# Editing a nanobody against ribosome-binding factor A

The starting design is a 113-residue nanobody, a single antibody domain, set against ribosome-binding factor A from Thermoprotei.

Target: MEKGILLNKLTRAEEALRKVVVPGYNIDVISSGIVSKLRISNDGRKLAVYLNFSSKEPACLFRRFISDTVWSTIAENIRDTLVNISLFDEVLVLDDSSESLLIQLE

Starting nanobody: QVQLVESGGGLVQPGRSLRLSCAASGYDIAFYIMAWYRQAPGKQRELVASIFVLGTTNYADSVKGRFTISRDNGKNTVYLQMNSLKPEDTAVYYCNVRGSDYWGQGTQVTVSS

Predicted starting complex, target first:
């Protein structure tokens, strides 16, 4: 039961993120590979979204075509979208490599 | 104890197909973004494909349209269907939770005429 609730919240988060497009491109943040990890807290109240902002992965991810000035907009759009589905008390957006916050919450 | 065991590799001719399997134990893959990576001799390991919790997929440009990642959460297993194999696909293939630093033995794929 608790496991099923957490999985449902993760699937709802993925559905919402598929609607967040990369500014200037016709691709969402999931399909582009920009979102690299999703982690939900044990109580289901917090969600951490990790972006490959500073990643050096050689797999030629889409991120190298995104200017540094656009990344904060992407992070804000992700946070806003996930807050709006009203499943989480807290949404963090982090850099995958450093685990540093990419945006400050209000 | 967390384990990921890759299998299904082999020596094949160009244009043929292989299906790789990755059996996980010690954790429930349903909660994680699962991925296949590959490493050719003398090169850095690269991401080949990933699959999200709901099943959204992402592919490296070099394999898009030829490879398909899938998962069976009931069997705690991830698959990579590799079609139209090319010599440049020759590598050791690994599955993992995306972003993990732990690596198993992998499975060798060799595409040779």
């Amino acid at each position: 039961m608790e496991k099923g609730i957490l999985l449902n919240k993760l699937t709802r988060a993925e559905e919402a993120l598929r609607k967040v497009v990369v500014p200037g491109y016709n691709i969402d943040v999931i399909s582009s590979g920009i979102v690299s990890k999703l982690r939900i807290s044990n109580d289901g109240r917090k969600l951490a979204v990790y972006l490959n902002f500073s990643s050096k992965e050689p797999a030629c991810l889409f991120r190298r075509f995104i200017s540094d000035t656009v990344w904060s907009t992407i992070a804000e759009n992700i946070r806003d979208t996930l807050v709006n589905i009203s499943l989480f008390d807290e949404v963090l957006v982090l850099d995958d490599s450093s685990e540093s916050l990419l945006i400050q919450l209000e | 104890q967390v384990q990921l065991v890759e299998s299904g590799g082999g020596l094949v001719q160009p244009g043929r197909s292989l299906r790789l399997s990755c059996a996980a134990s010690g954790y429930d893959i349903a909660f994680y973004i699962m991925a296949w990576y590959r490493q050719a001799p003398g090169k850095q390991r690269e991401l080949v494909a990933s699959i999200f919790v709901l099943g959204t997929t992402n592919y490296a440009d070099s394999v898009k349209g030829r490879f398909t990642i899938s998962r069976d959460n009931g069997k705690n297993t991830v698959y990579l269907q590799m079609n139209s194999l090319k010599p440049e696909d020759t590598a050791v293939y690994y599955c993992n939770v995306r972003g993990s630093d732990y690596w198993g033995q992998g499975t060798q794929v060799t595409v040779s005429s």

Residues are numbered sequentially along each chain, not by an antibody scheme. Every structure and outcome here is a computational prediction, untested by experiment.

All three binding loops meet the target. In CDR1, the binder's A30 and F31 rest on the helix carrying target K3, L6 and L7, while binder Y32 and I33 lie against a strand, at target R39 and K37. CDR2 wraps around target E14, hydrogen bonding to it through the backbone of binder residues 53 to 56. In CDR3, binder R98 forms a salt bridge with target E57.

Each design below is made from, and compared with, the best one so far, called the reference. Edits always name binder residues.

## Design 1: I33T

I33, in CDR1, packs against K37 on the target's strand. The prediction for I33T is that binding is sharply up.

Threonine keeps that contact. Elsewhere, binder E46, L47 and F52 gain packing on target P58, A59 and S36, respectively, while binder N58 loses a hydrogen bond to the backbone of target S31. A smaller, more polar side chain may let the nanobody settle better against the strand. This design becomes the reference.

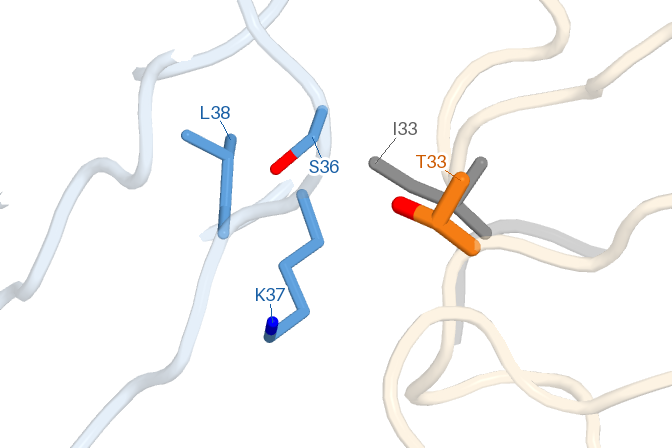
I33T beside target S36, K37 and L38, with the old side chain gray, the new one orange and target residues blue. Dashes in these pictures mark polar contacts in a single prediction; the discussion ignores those that don't recur across predictions.

## Design 2: F52R/Y59W/R98L

In CDR2, F52 covers target E14, I30 and the stretch from V35 to L38, while Y59 only grazes target A59. R98 binds along the target's strand and pairs with its E57. In this model, F52R/Y59W/R98L appears to leave the binder far worse at binding.

No reliable pose emerges. Putting a charge on a partly hydrophobic patch and removing a salt bridge are both plausible costs, but they cannot be separated here. The reference stands.

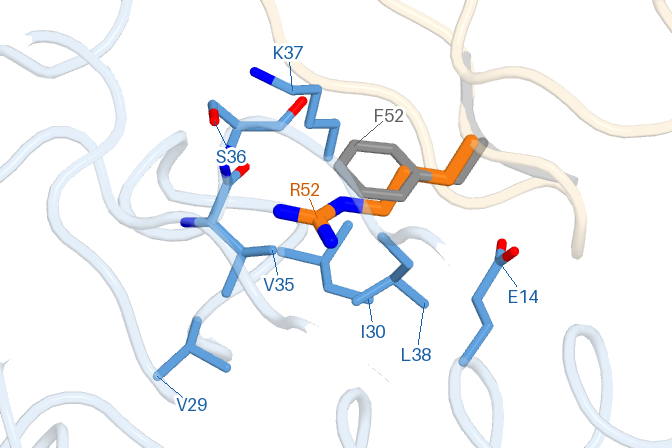
F52R, overlaid on the reference pose, with target E14, I30 and V35 to L38.

## Design 3: F31L

F31 lies on the target's helix at K3, L6 and L7. Given F31L, predicted binding stays about level.

Leucine covers the same residues and also reaches target L10, while binder Y37 loses its hydrogen bond to target E57. This greasy surface seems to accept an aliphatic side chain as readily as a ring. The edit is not kept.

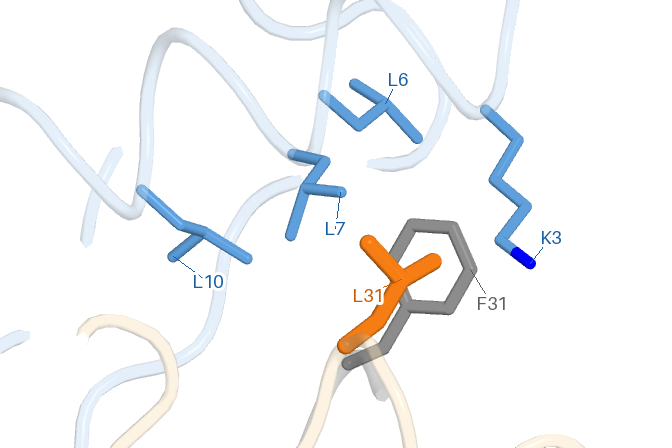
F31L against target K3, L6, L7 and L10.

## Design 4: F52L/L54D/T56Y

All three positions lie in CDR2 and touch target E14. F52 also spans to the strand, L54 packs on target T11 and E15, and T56 hydrogen bonds to E14 while resting on target R18 and I30. Here F52L/L54D/T56Y lowers modelled binding greatly.

The model cannot place this binder with confidence. Aspartate beside two target glutamates may be repelled, leucine offers less surface than phenylalanine, and tyrosine may not fit where threonine does. Any of these could contribute, and the edits are dropped.

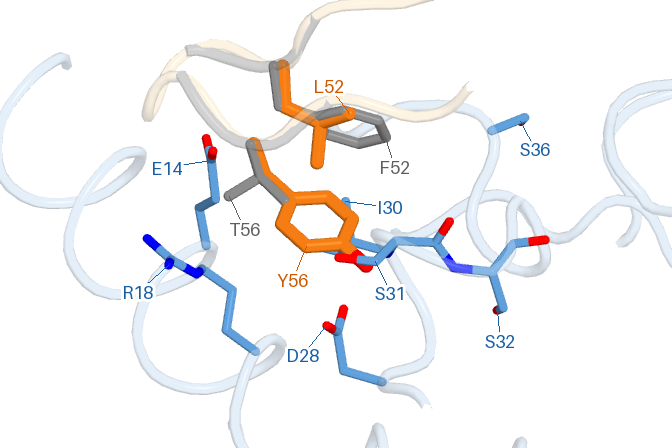
F52L and T56Y, superposed on the reference pose, near target E14, R18, I30 and S31.

## Design 5: Y32W

Y32, in CDR1, packs against target R39. Modelling suggests that with Y32W the binder retains roughly the same affinity.

Tryptophan also lies against R39, and binder T56 gains a hydrogen bond to target R18. Either ring can rest on an arginine, so the larger one apparently adds little. The reference is unchanged.

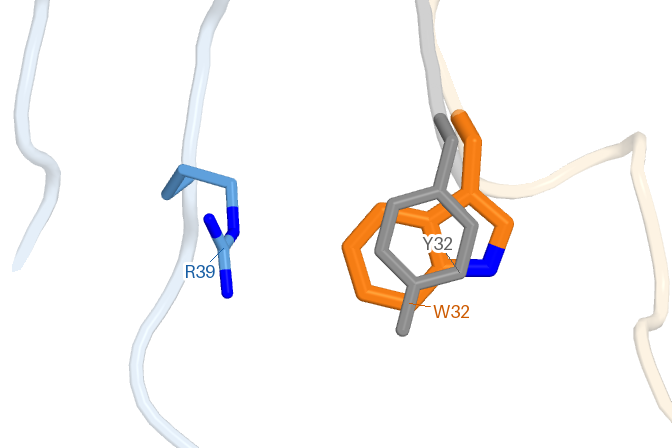
Y32W next to target R39.

## Design 6: F31E/T57V/Y59F

F31 sits on the target's K3, L6 and L7, whereas T57 and Y59 in CDR2 only brush target S31 and A59. The predicted affinity with F31E/T57V/Y59F trails that of the reference by a wide margin.

There is no dependable pose to inspect. A glutamate facing leucines is a reasonable suspect, since burying a charge is costly, but it is not tested alone. None of the edits is kept.

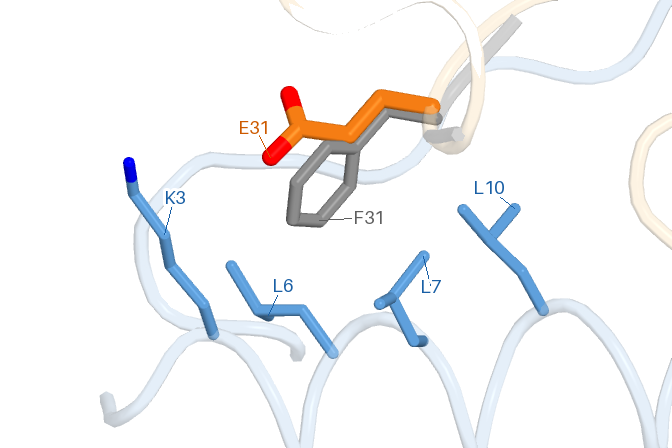
F31E, laid over the reference pose, with target K3, L6, L7 and L10.

## Design 7: G55V/V97Q/G99D

G55 in CDR2 hydrogen bonds to target E14 through its backbone. In CDR3, V97 and G99 lie just within reach of target R39 and K37, respectively. The computed call for G55V/V97Q/G99D is that binding is down.

V55 keeps the backbone bond, Q97 makes no lasting contact, and D99 forms a salt bridge with target R39. Binder R98 shifts a backbone hydrogen bond from target R39 to K37, and binder Y37 loses its bond to target E57. Replacing two glycines may strain the loops. A new salt bridge evidently does not guarantee a gain, and the reference stays.

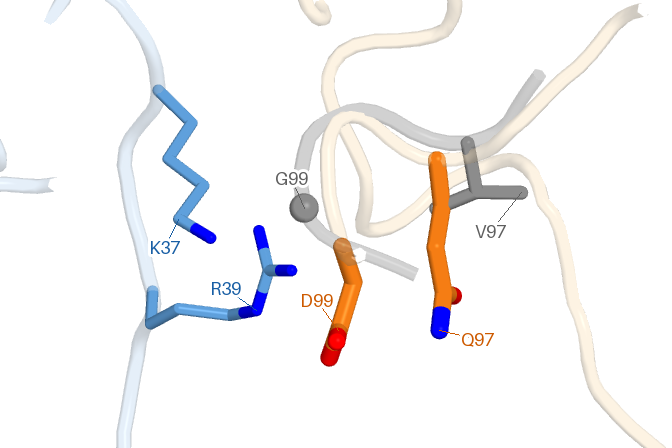
G99D and V97Q near target K37 and R39.

## Design 8: R98K

R98 packs on target S36 and K37, hydrogen bonds to the S36 backbone and to R39, and pairs with target E57. In this model, R98K appears to make the nanobody a better binder.

Lysine keeps the salt bridge, the K37 packing and the R39 bond, and now hydrogen bonds to the S36 side chain. Binder L47 loses contact with target A59. The compact amine may suit this polar site in the present setting, though the contacts differ only modestly. R98K joins I33T in the reference.

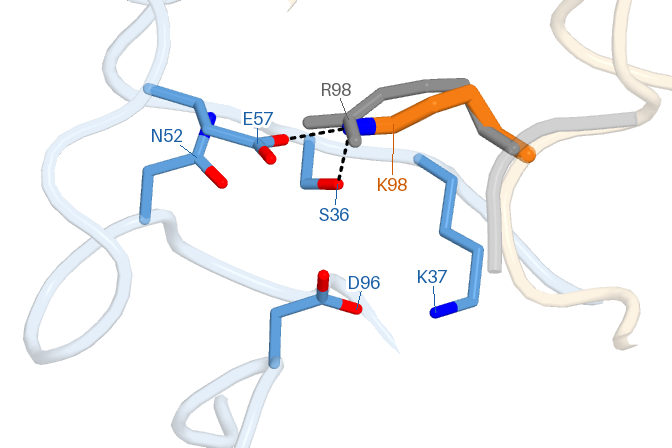
R98K among target S36, K37, N52, E57 and D96.

## Design 9: D28F

D28, in CDR1, pairs with target K3 in the starting design but has little contact with it in the reference. With D28F, predicted binding drops steeply.

No convincing pose is found, and so light a contact does not explain the loss. Aspartate may help shape the loop or complement the nearby lysine. D28 stays.

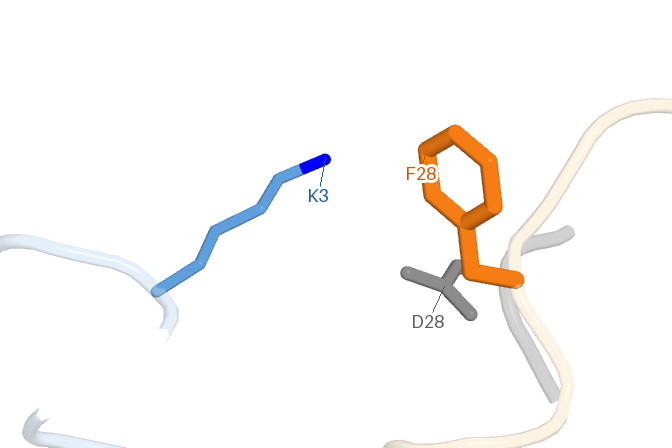
D28F, set onto the reference pose, beside target K3.

## Design 10: N58M

N58, in CDR2, hydrogen bonds to the backbone of target I30 and packs on target S31 and G33. Here N58M lowers predicted binding.

Methionine keeps the packing and adds target A59, but loses the hydrogen bond. Exposed backbone probably prefers a polar partner to extra hydrophobic contact. The edit is set aside.

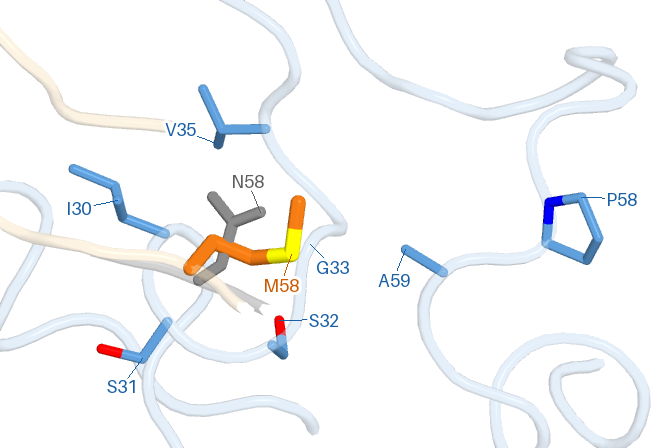
N58M with target I30, S31, G33 and A59.

## Design 11: F31K/Y32P/L54A

F31 rests on the target's helix and Y32 on its R39. L54 packs on target T11, E14 and E15, with a backbone bond to E14. Modelling suggests that with F31K/Y32P/L54A the binder gains affinity.

CDR1 rearranges. K31 now lies against target R39, despite their like charges, P32 packs on target L10 and L38, and binder I29 takes over the helix at L6, L7 and L10. A54 gives up E15 but keeps the other contacts. Proline may favor this new loop shape, although no edit can be credited alone. All three enter the reference.

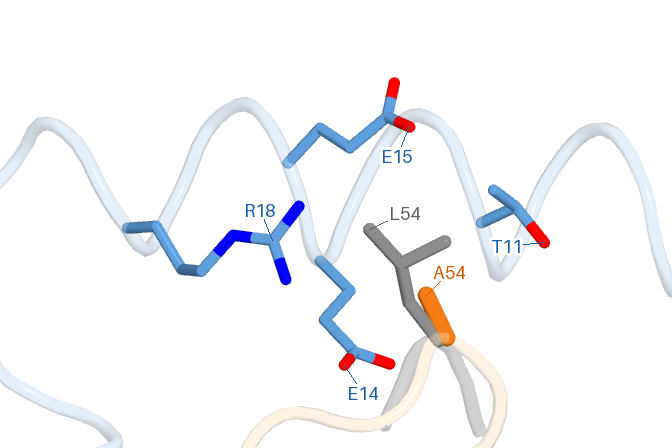
L54A beside target T11, E14, E15 and R18.

## Design 12: K31L/A54S/K98R

K31 lies against target R39, and A54 against target T11 and E14. K98 now hydrogen bonds to target S36 and packs on K37. The expected affinity with K31L/A54S/K98R falls far short of the reference's.

The model gives no trustworthy pose, so contacts cannot identify the cause. Leucine at 31 is tolerated in design 3, but the loop has since changed, and that result need not transfer. The reference holds.

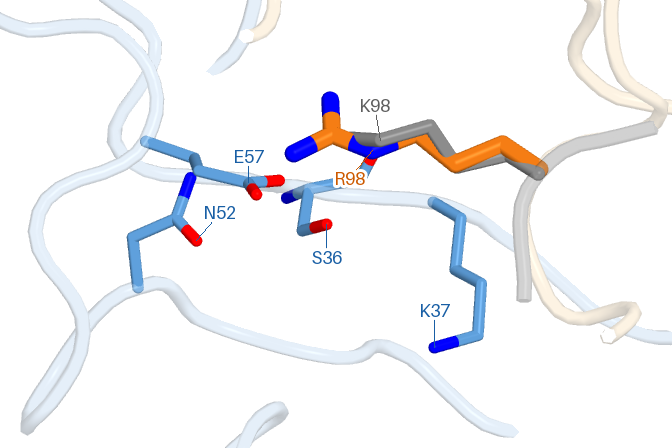
K98R, overlaid on the reference pose, with target S36, K37, N52 and E57.

## Design 13: N58V

N58 still hydrogen bonds to the backbone of target I30, beside target S31 and G33. Given N58V, modelled binding drops heavily.

The binder can no longer be placed reliably. Like methionine, valine has no side chain group to make that bond, and its branching close to the backbone may fit poorly too. N58 is retained.

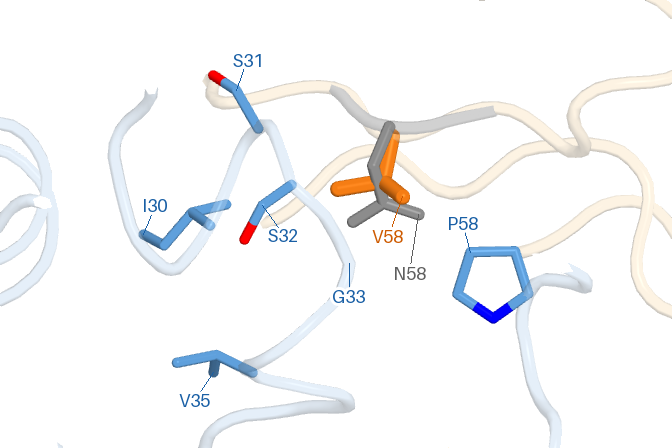
N58V, superposed on the reference pose, near target I30, S31 and G33.

## Design 14: I29V

I29, in CDR1, packs on target K3, L6, L7 and L10. Here I29V keeps predicted binding about steady.

The shorter valine no longer reaches L10, and binder V53 loses contact with target L7. The remaining hydrophobic cover appears sufficient. With no gain, the reference keeps I29.

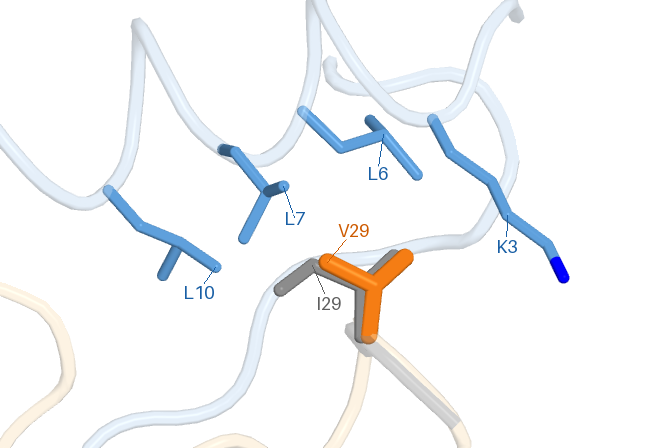
I29V against target K3, L6, L7 and L10.

## Design 15: K98R

K98 hydrogen bonds to both the side chain and backbone of target S36, and packs on target K37. Modelling suggests that with K98R the binder keeps about the same affinity.

Arginine trades the S36 bonds for a salt bridge with target E57, and binder Y37 loses its bond to E57. Lysine's advantage in design 8 thus seems to depend on context. The result also points to K31L, A54S or the combination of edits as the problem in design 12. K98 stays.

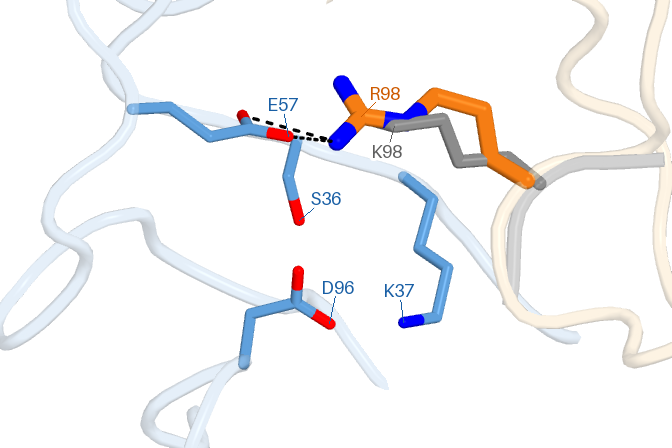
K98R among target S36, K37, E57 and D96.

## Design 16: A54Y

A54 packs on target T11 and E14 and bonds to E14 through its backbone. The computed affinity with A54Y lies far below that of the reference.

Tyrosine keeps all of this and adds packing and a hydrogen bond with target E15, so the contacts do not account for the loss. A bulky ring may strain the loop's fit against the helix. The edit is discarded.

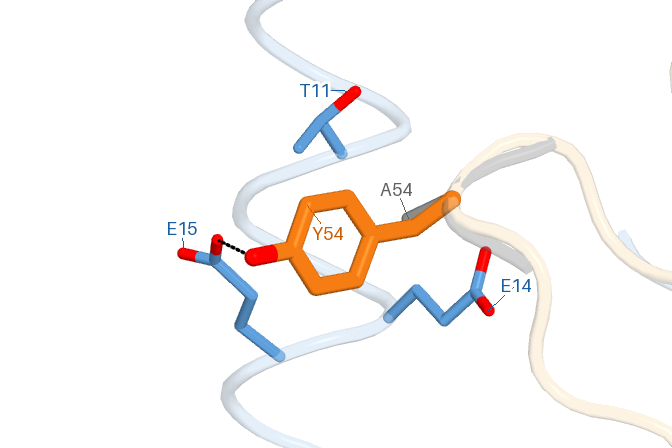
A54Y beside target T11, E14 and E15.

## Design 17: T33V

T33 packs on target K37 and, in this reference, hydrogen bonds to the backbone of target L38. For T33V, the prediction is that binding is down.

Valine has nearly the same shape and keeps the packing, but lacks the hydroxyl that makes the bond. Binder A30 also loses its backbone bond to target I40, and binder I29 slips off target L7 and L10. The hydroxyl probably anchors CDR1 to the strand, which would also fit threonine's advantage over isoleucine. T33 remains.

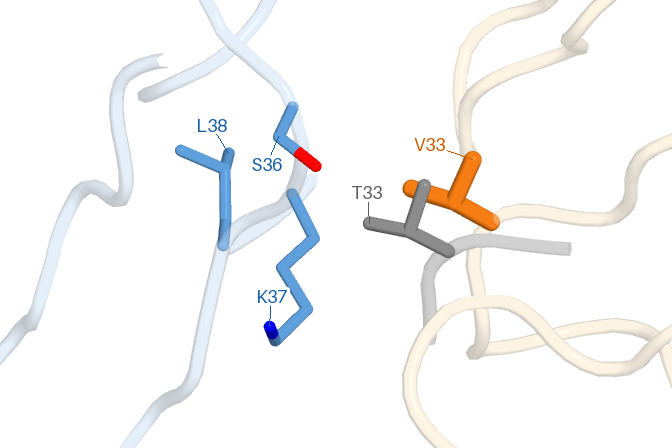
T33V along target S36, K37 and L38.

## Design 18: A30I

A30, in CDR1, packs on target I40 and shares a backbone-to-backbone hydrogen bond with it. In this model, A30I appears to leave the binder worse at binding.

The new isoleucine leaves the strand for target K3, L6 and L7, while binder I29 loses its packing on L6, L7 and L10. The larger side chain seems to displace its neighbor, giving up a backbone bond for packing the loop already had. The reference is unchanged.

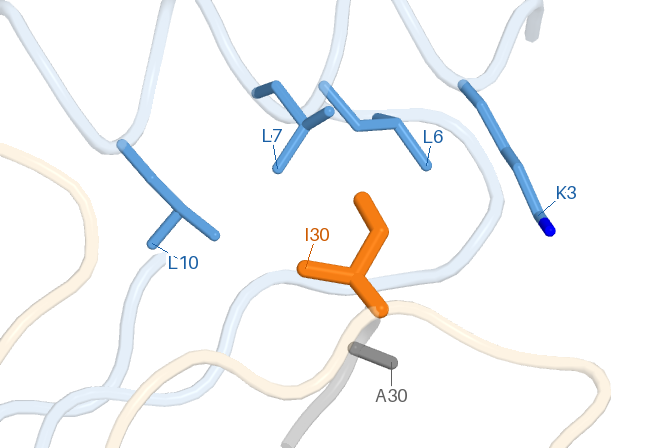
A30I with target K3, L6, L7 and L10, the earlier binder laid onto the new pose.

## The final design: F31K/Y32P/I33T/L54A/R98K

Design 11 is the best overall. It has a confidently modelled interface and is predicted to bind far better than the start.

Final nanobody: QVQLVESGGGLVQPGRSLRLSCAASGYDIAKPTMAWYRQAPGKQRELVASIFVAGTTNYADSVKGRFTISRDNGKNTVYLQMNSLKPEDTAVYYCNVKGSDYWGQGTQVTVSS

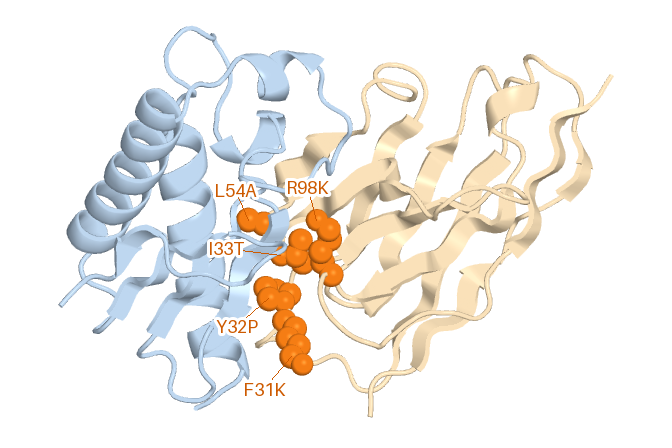
The whole final complex, with the target pale blue, the binder pale orange and side chains that differ from the start as orange spheres.

## What this target wants from a binder

The predictions favor a CDR1 that spans the target's helix and strand. Binder position 29 suits isoleucine or valine over target L6 and L7, a small alanine at 30 goes with backbone pairing to target I40, and threonine at 33 offers a hydroxyl to the backbone of target L38. K31 and P32 are supported only together with A54.

In CDR2, the favored arrangement has the backbone of residues 53 to 56 gripping target E14, with a compact side chain at 54 and asparagine at 58 to meet the backbone of target I30. Binder F52 and T56 make broad contacts, though neither is tested alone. In CDR3, position 98 suits a positive side chain near target S36 and E57, with lysine at least as good as arginine.

The predictions disfavor hydrophobic replacements for the binder's D28, T33 and N58, isoleucine at 30 and tyrosine at 54. Added contacts alone are a poor guide, and preserving hydrogen bonds to the target's backbone appears to matter more.